# A helical minibinder against a YmaF family protein

A phenylalanine lies on a β-strand of the target, a YmaF family protein from Paenibacillaceae, in a site that mixes hydrophobic side chains with arginines. Facing it is a 68-residue minibinder of three helices. All structures and binding effects described here come from computation rather than measurement.

Target sequence: MYGILAVIRRCQVTACSYDRVVLAKKEGLPIAKKKLRKTQASRVNRVRHRMEGVTSLVDNHRHLFSNVSDIVVRVPSQRSHFHRFRAITTTADGHRHLYFGQTGLSINGTGPFGGGPNHFHRVNVLTQITRGHRHRINGTTTTNRVIRNSRP

Starting binder: NDPAVDRFMRLMNRVHRRLERRGLGEKEITRELLRAARRFLRRNRHKFKSEDAKEFVEGIIEDYKELL

Backbone model:
């Protein structure tokens, strides 16, 4: 039941992220400054993207991968951000690969630090080596959807 | 931006490549990577700039454990 209709109505449209700002969420905190700072940081820091698809073909097999990006790292000098990520592929050919790394900077982000509902990131990493080989994961994240096709 | 996480990822990639060149088996490589990751965490846990950064490294350690 939020929207804090009355309290923030004047800024609902323009004041992007201040709507829930006021309330002491867990109570134990001084409200205004912490809420405001948390709201802006939380919007970017809460952004997650799905990364899903198929790895490159190596040794006559591929793996599926599916993960949600992890922590956001802000890059003030670029007024942008990237995500770290870590996950394990599905089993194929009797094994799995760990992969981890970071995305590129935000693309198409119009909000603070490159946030906003329509932004996404590039991903281009190699998995960790398992059984003497590794696969490439190359593509883009969703805005809140699926990463299509990792190119070989 | 956390330099400790960057150092961790570079270390893991470097150690992995070295172990692969030695022809160790898959489980042996995973055990050695886990050992190196745990050592890094113990020696650097005070150098992470945020709890989230430390948790990211801890998560990778858990991923290695899952692969064993």
């Amino acid at each position: 039941m939020y929207g804090i209709l009355a309290v923030i109505r004047r800024c609902q449209v323009t004041a992007c992220s201040y709507d829930r700002v006021v309330l002491a969420k867990k109570e134990g905190l001084p409200i205004a400054k912490k809420k405001l700072r948390k709201t802006q940081a939380s919007r970017v820091n809460r952004v997650r993207h799905r990364m899903e698809g198929v790895t490159s073909l190596v040794d006559n097999h591929r793996h599926l991968f599916s993960n949600v990006s992890d922590i956001v790292v802000r890059v003030p000098s670029q007024r942008s951000h990237f995500h770290r990520f870590r996950a394990i592929t599905t089993t194929a050919d009797g094994h799995r690969h760990l992969y981890f790394g970071q995305t590129g900077l935000s693309i198409n982000g119009t909000g603070p630090f490159g946030g906003g509902p329509n932004h996404f990131h590039r991903v281009n990493v190699l998995t960790q080596i398992t059984r003497g080989h590794r696969h490439r994961i190359n593509g883009t994240t969703t805005t809140n959807r699926v990463i299509r096709n990792s190119r070989p | 931006n956390d330099p400790a996480v960057d150092r961790f990822m570079r270390l893991m990639n470097r150690v992995h490549r070295r172990l692969e060149r030695r022809g160790l088996g898959e489980k042996e490589i995973t055990r050695e990577l886990l050992r190196a990751a745990r050592r890094f965490l113990r020696r650097n846990r005070h150098k992470f700039k945020s709890e989230d950064a430390k948790e990211f490294v801890e998560g990778i350690i858990e991923d290695y454990k899952e692969l064993l």

At the outset, binder helix 1 runs past the target's Arg84 and Phe100 toward a loop spanning Gln128 to Arg134. Helix 2 meets that loop, while helix 3 lies across the strands bearing Arg86, Ile88 and Leu98. Each trial mutates the parent sequence, meaning the best binder so far, and is compared with it.

## Trial 1: E66W

The binder's Glu66, in helix 3, rests against the target's Ile88 and forms a salt bridge with its Arg96. With tryptophan here, predicted affinity is lower, and the parent stays. The variant cannot be placed reliably, but losing the charge pair and adding a bulky ring are both plausible costs.

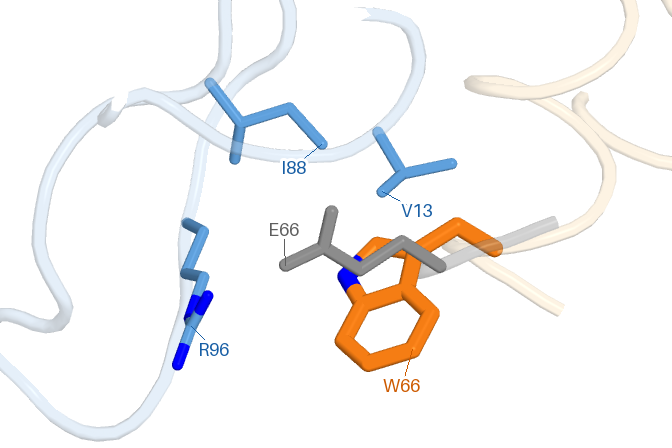
E66W beside target Val13, Ile88 and Arg96, with the old side chain gray, the new one orange and target residues blue. The close-ups each come from a single predicted structure, whose polar contacts are dashed; a bond that most other predictions lack is treated as absent in the text.

## Trial 2: G59I

Gly59 of helix 3 hydrogen-bonds through its backbone to the target's Arg86. The isoleucine variant is a poorer predicted binder and is dropped. Its pose is uncertain; a branched side chain may crowd a spot where glycine lets the helix approach closely.

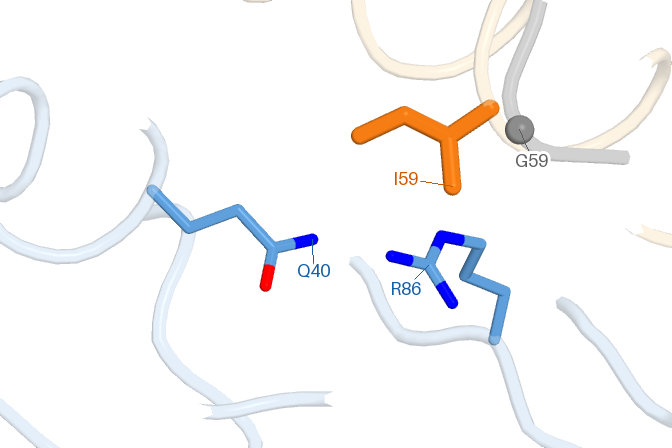
G59I with target Gln40 and Arg86.

## Trial 3: E20S

Glu20, in helix 1, leans on the target's Ile129. Serine leaves predicted affinity about the same, so the parent is retained. Ser20 only grazes Ile129, while the binder's Asn1 gains a hydrogen bond to target Arg84. Glutamate apparently contributes little here.

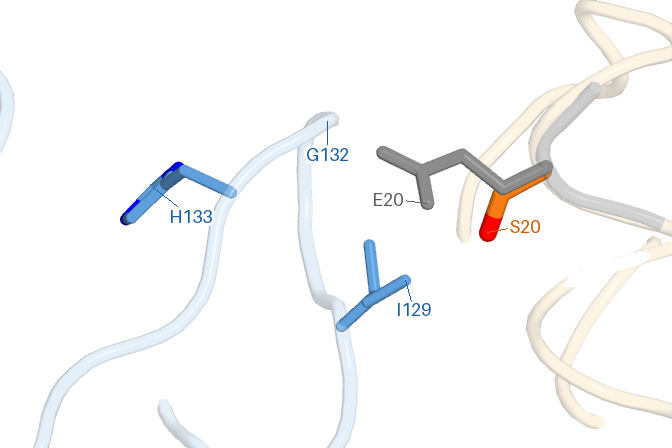
E20S with target Ile129, Gly132 and His133.

## Trial 4: E26R, D63Q and E66D

The binder's Glu26, Asp63 and Glu66 form salt bridges with the target's Arg131, Arg86 and Arg96, respectively. Glu26 also touches target Thr130, Asp63 touches Ile88 and Leu98, and Glu66 touches Ile88. The combination is strongly disfavored by the calculation and is discarded. No dependable pose emerges. Reversing, removing and shortening acidic groups opposite arginines probably spoils the charge match, though no single mutation can be blamed.

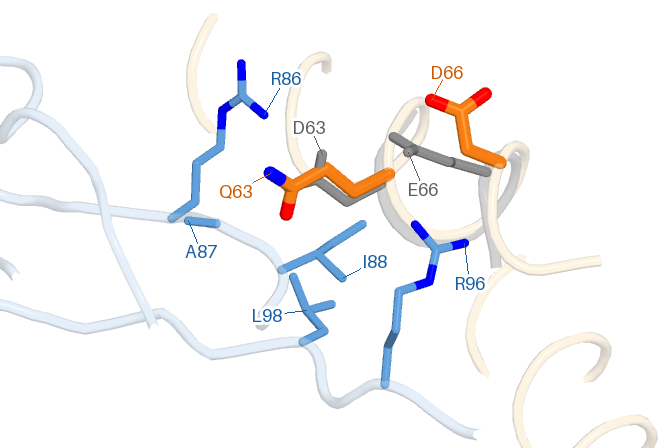
D63Q and E66D, laid onto the parent's pose, with target Arg86, Ala87, Ile88, Arg96 and Leu98.

## Trial 5: H16Q and A53N

His16 of helix 1 lies against the target's Gln128 and Ile129, hydrogen-bonding to the former and to the backbone of the latter. Ala53 of helix 3 just brushes target Ile71. The pair makes no appreciable difference to predicted binding and is not kept. Gln16 reproduces the histidine's contacts, suggesting that an amide can stand in for the ring, and Asn53 makes only a glancing contact with target Arg84.

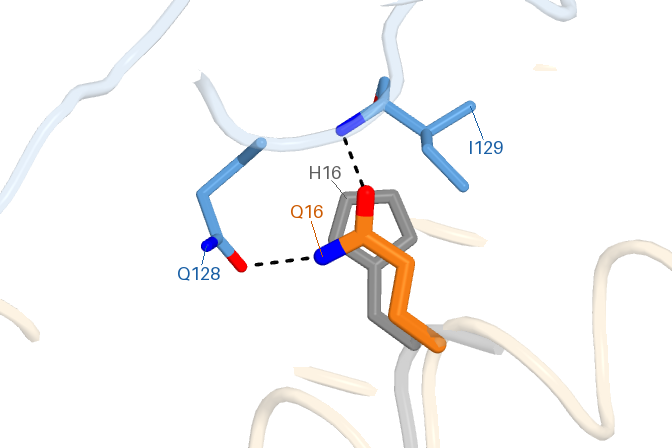
H16Q with target Gln128 and Ile129.

## Trial 6: I60A

Ile60 of helix 3 sits against the target's Arg86 and Phe100. The alanine variant is less likely to bind, by the model, and is set aside. It has no well-defined pose, but the smaller side chain presumably leaves a gap beside the aromatic ring.

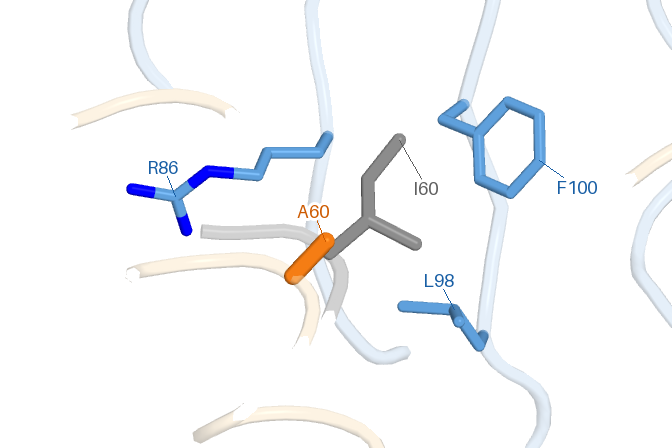
I60A with target Arg86, Leu98 and Phe100.

## Trial 7: L67D

Leu67, near the end of helix 3, covers the target's Ile88 and Leu98. Predicted affinity is much lower with aspartate, and leucine remains. The model finds no trustworthy arrangement. A likely reason is the cost of stripping water from a charged group next to two hydrophobic side chains.

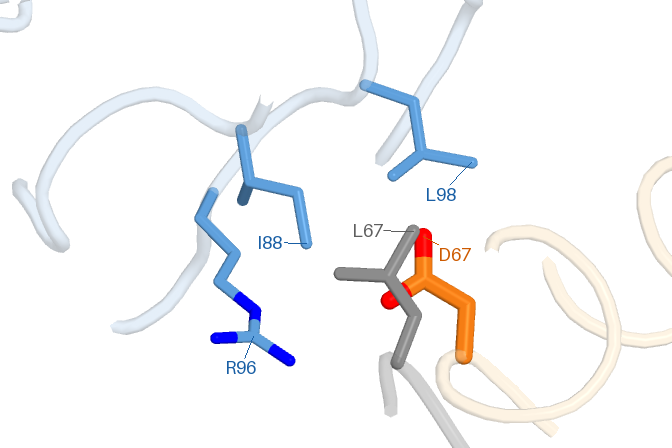
L67D with target Ile88, Arg96 and Leu98.

## Trial 8: R17Q

Arg17 of helix 1 makes marginal contact with the target's Arg134. Changing it to glutamine is computed to be neutral, and the parent stands. Gln17 is just as peripheral, so any repulsion between the arginines seems unimportant.

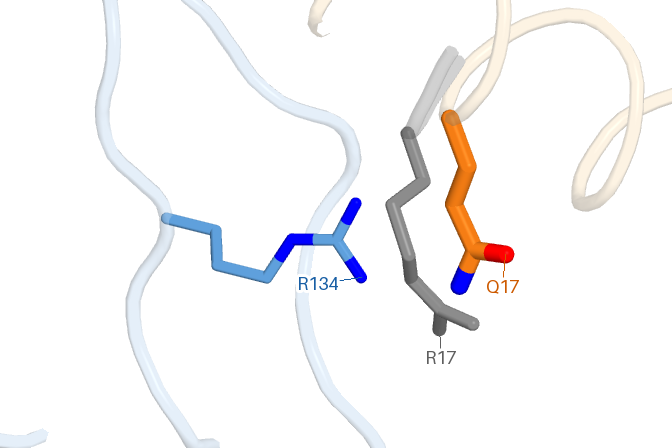
R17Q with target Arg134.

## Trial 9: N13E and L67N

The binder's Asn13 hydrogen-bonds to target Gln128, and its Leu67 covers target Ile88 and Leu98. The double mutant is about as good a predicted binder as the parent and is not adopted. Its pose shifts: Glu13 pairs with target Arg134, Asn67 only skims its neighbors, and the binder's Ile29 reaches target Ile129. The salt bridges to target Arg84 and Arg131 disappear. Gains may offset losses, and a neutral amide at position 67 may be easier to accommodate than aspartate.

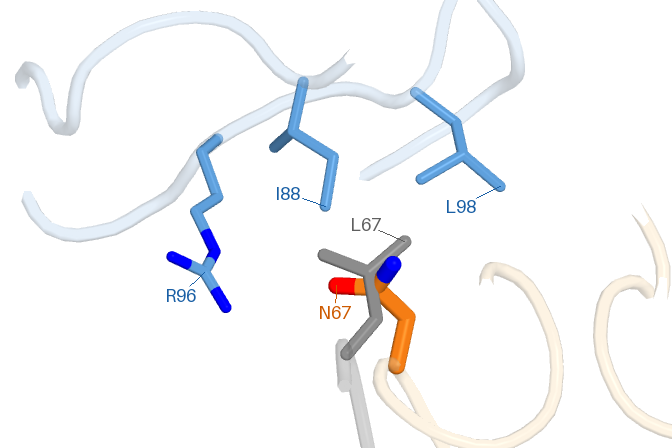
L67N with target Ile88, Arg96 and Leu98.

## Trial 10: D6N, E20H and E26D

In the binder, Asp6 forms a salt bridge with target Arg84, Glu20 leans on target Ile129, and Glu26 touches target Thr130 while pairing with Arg131. This set is favored by the calculation and becomes the parent sequence.

Asn6 holds Arg84 by a hydrogen bond, and His20 contacts both Ile129 and target Gly132. Asp26 stays against Thr130 and hydrogen-bonds to the backbone of Arg131. A closer fit to the loop may explain the gain, but this trial cannot divide the credit.

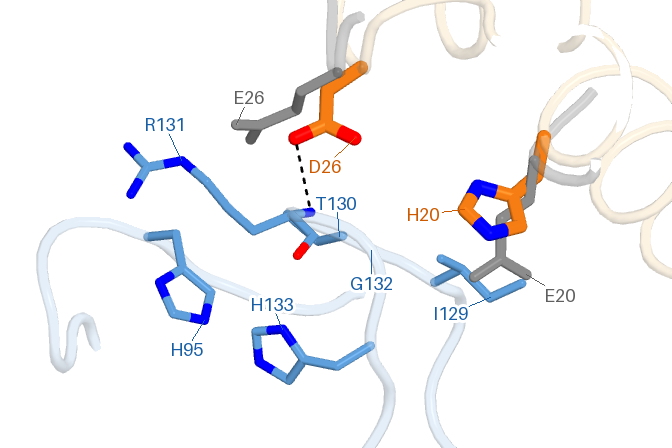
E26D and E20H with target His95, Ile129, Thr130, Arg131, Gly132 and His133.

## Trial 11: H16F

The binder's His16 hydrogen-bonds to target Gln128 and the Ile129 backbone. Phenylalanine makes a far poorer predicted binder and is rejected. No pose is reliable enough to inspect, but this larger ring cannot form those hydrogen bonds and may leave the loop's polar groups without partners.

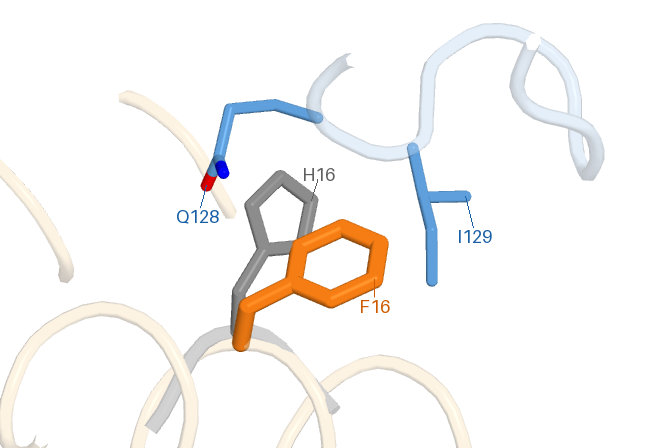
H16F, laid onto the parent's pose, with target Gln128 and Ile129.

## Trial 12: M9S, N13S and D52M

The binder's Met9 lies over target Phe100 and Gly101, Asn13 bonds to target Gln128, and Asp52 touches target Ile71. Together the mutations are computed to be unfavorable, and none is kept. Ser9 hardly reaches Phe100, Ser13 has no lasting contact, and Met52 still meets Ile71. The binder's Asn6 also loses its hydrogen bond to target Arg84. Shortening two helix 1 side chains is a plausible cause, though neither is tested alone.

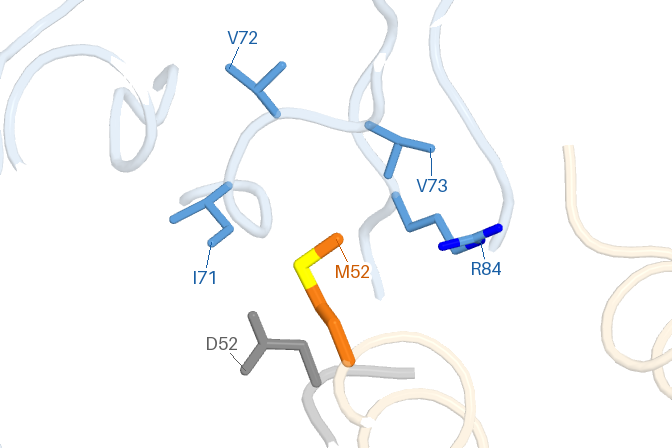
D52M with target Ile71, Val72, Val73 and Arg84.

## Trial 13: I29M

Ile29 of helix 2 has no persistent contact with the target. With methionine, predicted affinity is essentially unchanged, and the parent continues. Met29 brushes target Ile129 and the binder's Tyr64 gains a hydrogen bond to target Gln128, neither with evident benefit.

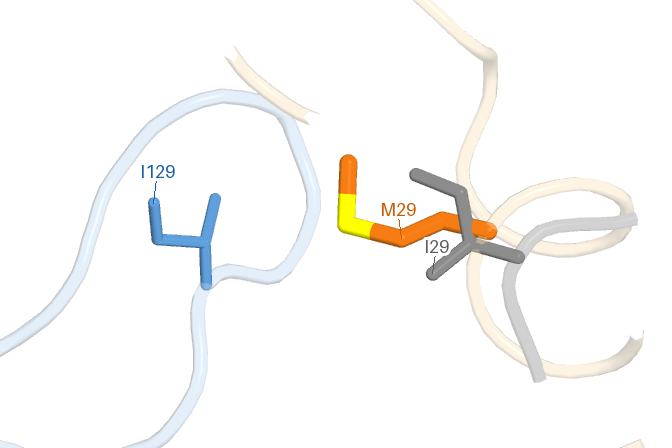
I29M with target Ile129.

## Trial 14: H20E

The binder's His20 contacts target Ile129 and Gly132. Restoring the original glutamate is disfavored by the calculation, so histidine stays. Glu20 keeps the Ile129 contact but loses Gly132. This reversion isolates a contribution from histidine, whose ring probably fits the loop better than either glutamate or serine.

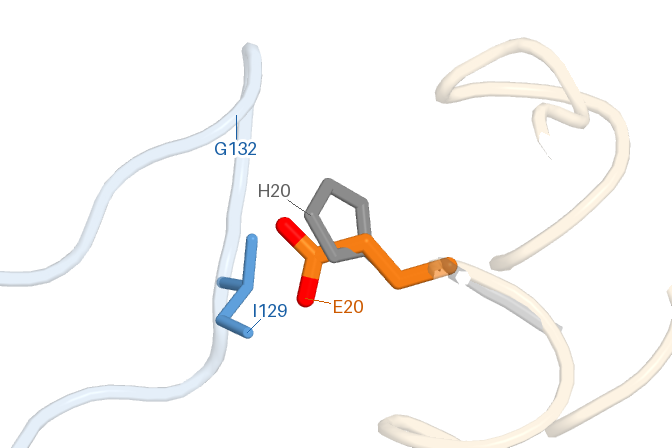
H20E with target Ile129 and Gly132.

## Trial 15: H16N and T30V

The binder's His16 touches and hydrogen-bonds to target Gln128 and Ile129, whereas Thr30 of helix 2 makes no steady contact. Predicted affinity is much higher, and both mutations enter the parent sequence.

Asn16 still touches both residues and keeps the bond to the Ile129 backbone, but gives up the one to Gln128. Val30 stays off the interface. Elsewhere, the binder's Met12 meets target Phe100, and Asp26 moves from target Thr130 toward Arg131. The compact amide may let helix 1 settle closer, or valine may steady the binder's fold; the trial cannot distinguish these.

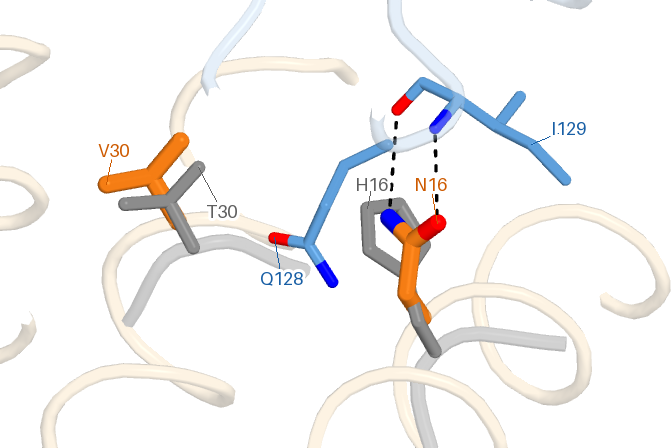
H16N and T30V with target Gln128 and Ile129.

## Trial 16: D63E

The binder's Asp63 pairs with target Arg86 and touches Ile88 and Leu98. The glutamate variant is more likely to bind, by the model, and becomes the parent. Glu63 loses the salt bridge but lies along target Ala87, Ile88 and Leu98, while the binder's Asn1 and Asn6 lose hydrogen bonds to target Arg84. The longer side chain may cover the strands better, and glutamate generally suits a helix better than aspartate.

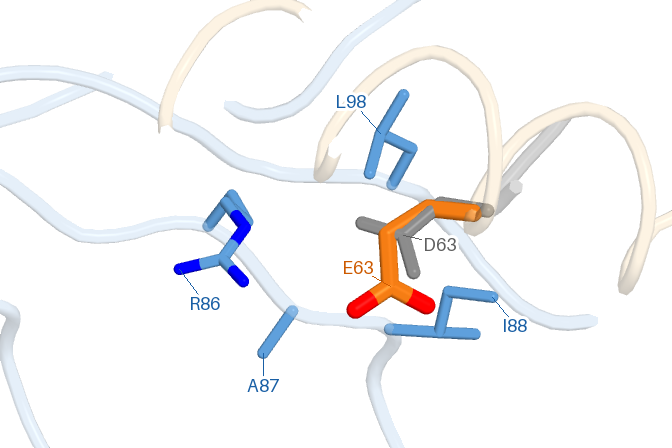
D63E with target Arg86, Ala87, Ile88 and Leu98.

## Trial 17: D26E and G59P

The binder's Asp26 holds target Arg131 through a salt bridge and a hydrogen bond to its backbone, and Gly59 lightly touches target Arg86. The pair is computed to be highly unfavorable and is discarded. Glu26 keeps the backbone bond but loses the salt bridge. Pro59 presses on Arg86, and the binder's Phe56 loses target Phe85 and Arg86 while gaining Phe100. Proline may distort helix 3, although its effect cannot be separated from that of Glu26.

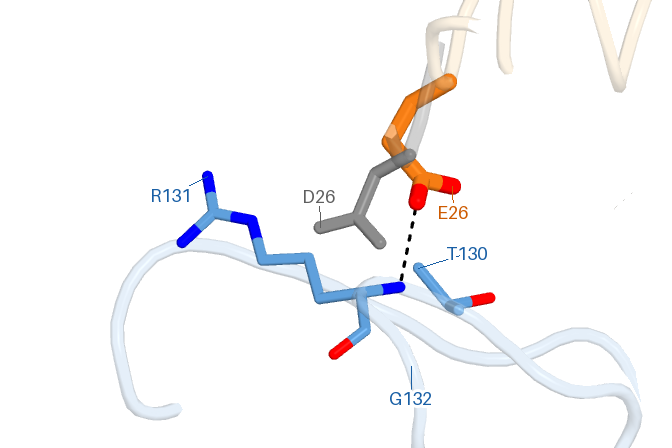
D26E with target Thr130, Arg131 and Gly132.

## Trial 18: E63M and L67Q

The binder's Glu63 lies along target Ala87, Ile88 and Leu98, and Leu67 now touches target Ile88 and Arg96. The calculation shows no clear preference, so the parent is kept. Met63 retains the glutamate's contacts and adds target Arg86, while Gln67 only grazes Ile88 and Leu98. The changes may cancel, but the result suggests that length matters more than charge at position 63.

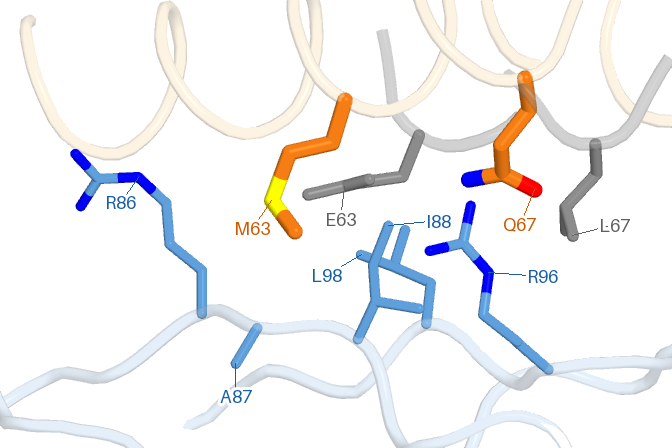
E63M and L67Q with target Arg86, Ala87, Ile88, Arg96 and Leu98.

## The resulting design

The best design comes from trial 16 and carries D6N, H16N, E20H, E26D, T30V and D63E. It is a far better predicted binder than the starting sequence, and its interface is modelled with confidence.

Final binder: NDPAVNRFMRLMNRVNRRLHRRGLGDKEIVRELLRAARRFLRRNRHKFKSEDAKEFVEGIIEEYKELL

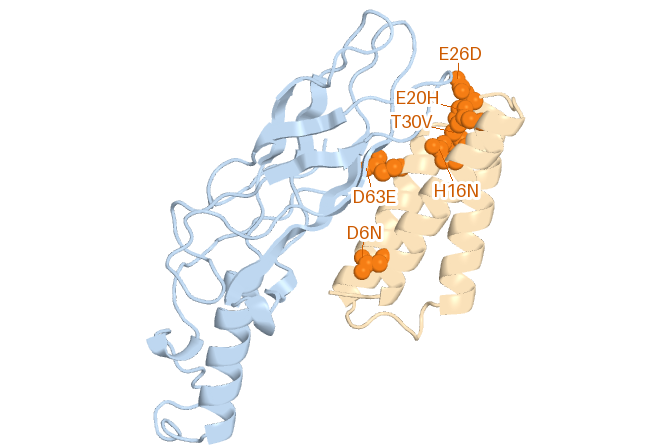
The whole final complex, with the target pale blue, the binder pale orange and side chains that differ from the start as orange spheres.

## What this target wants

Along the target's strands, the predictions favor substantial nonpolar surface. Ile60 of the binder, the best-supported example, joins Met9 and Met12 around target Phe100, while Phe56 covers target Arg84 through Arg86. Near target Ile88 and Leu98, they favor a long side chain at binder position 63 and an uncharged one at 67.

At the target's loop, the predictions favor polar groups that reach its backbone: binder Asn16, which arrives together with Val30, along with His20 and Asp26. Acidic residues at binder positions 26 and 66 complement target Arg131 and Arg96, although trial 16 shows that not every salt bridge needs preserving.

The substitutions to avoid, by these predictions, are phenylalanine at binder position 16, alanine at 60, tryptophan at 66 and aspartate at 67. Position 59 is best left as glycine, since both variants with a larger residue there are disfavored.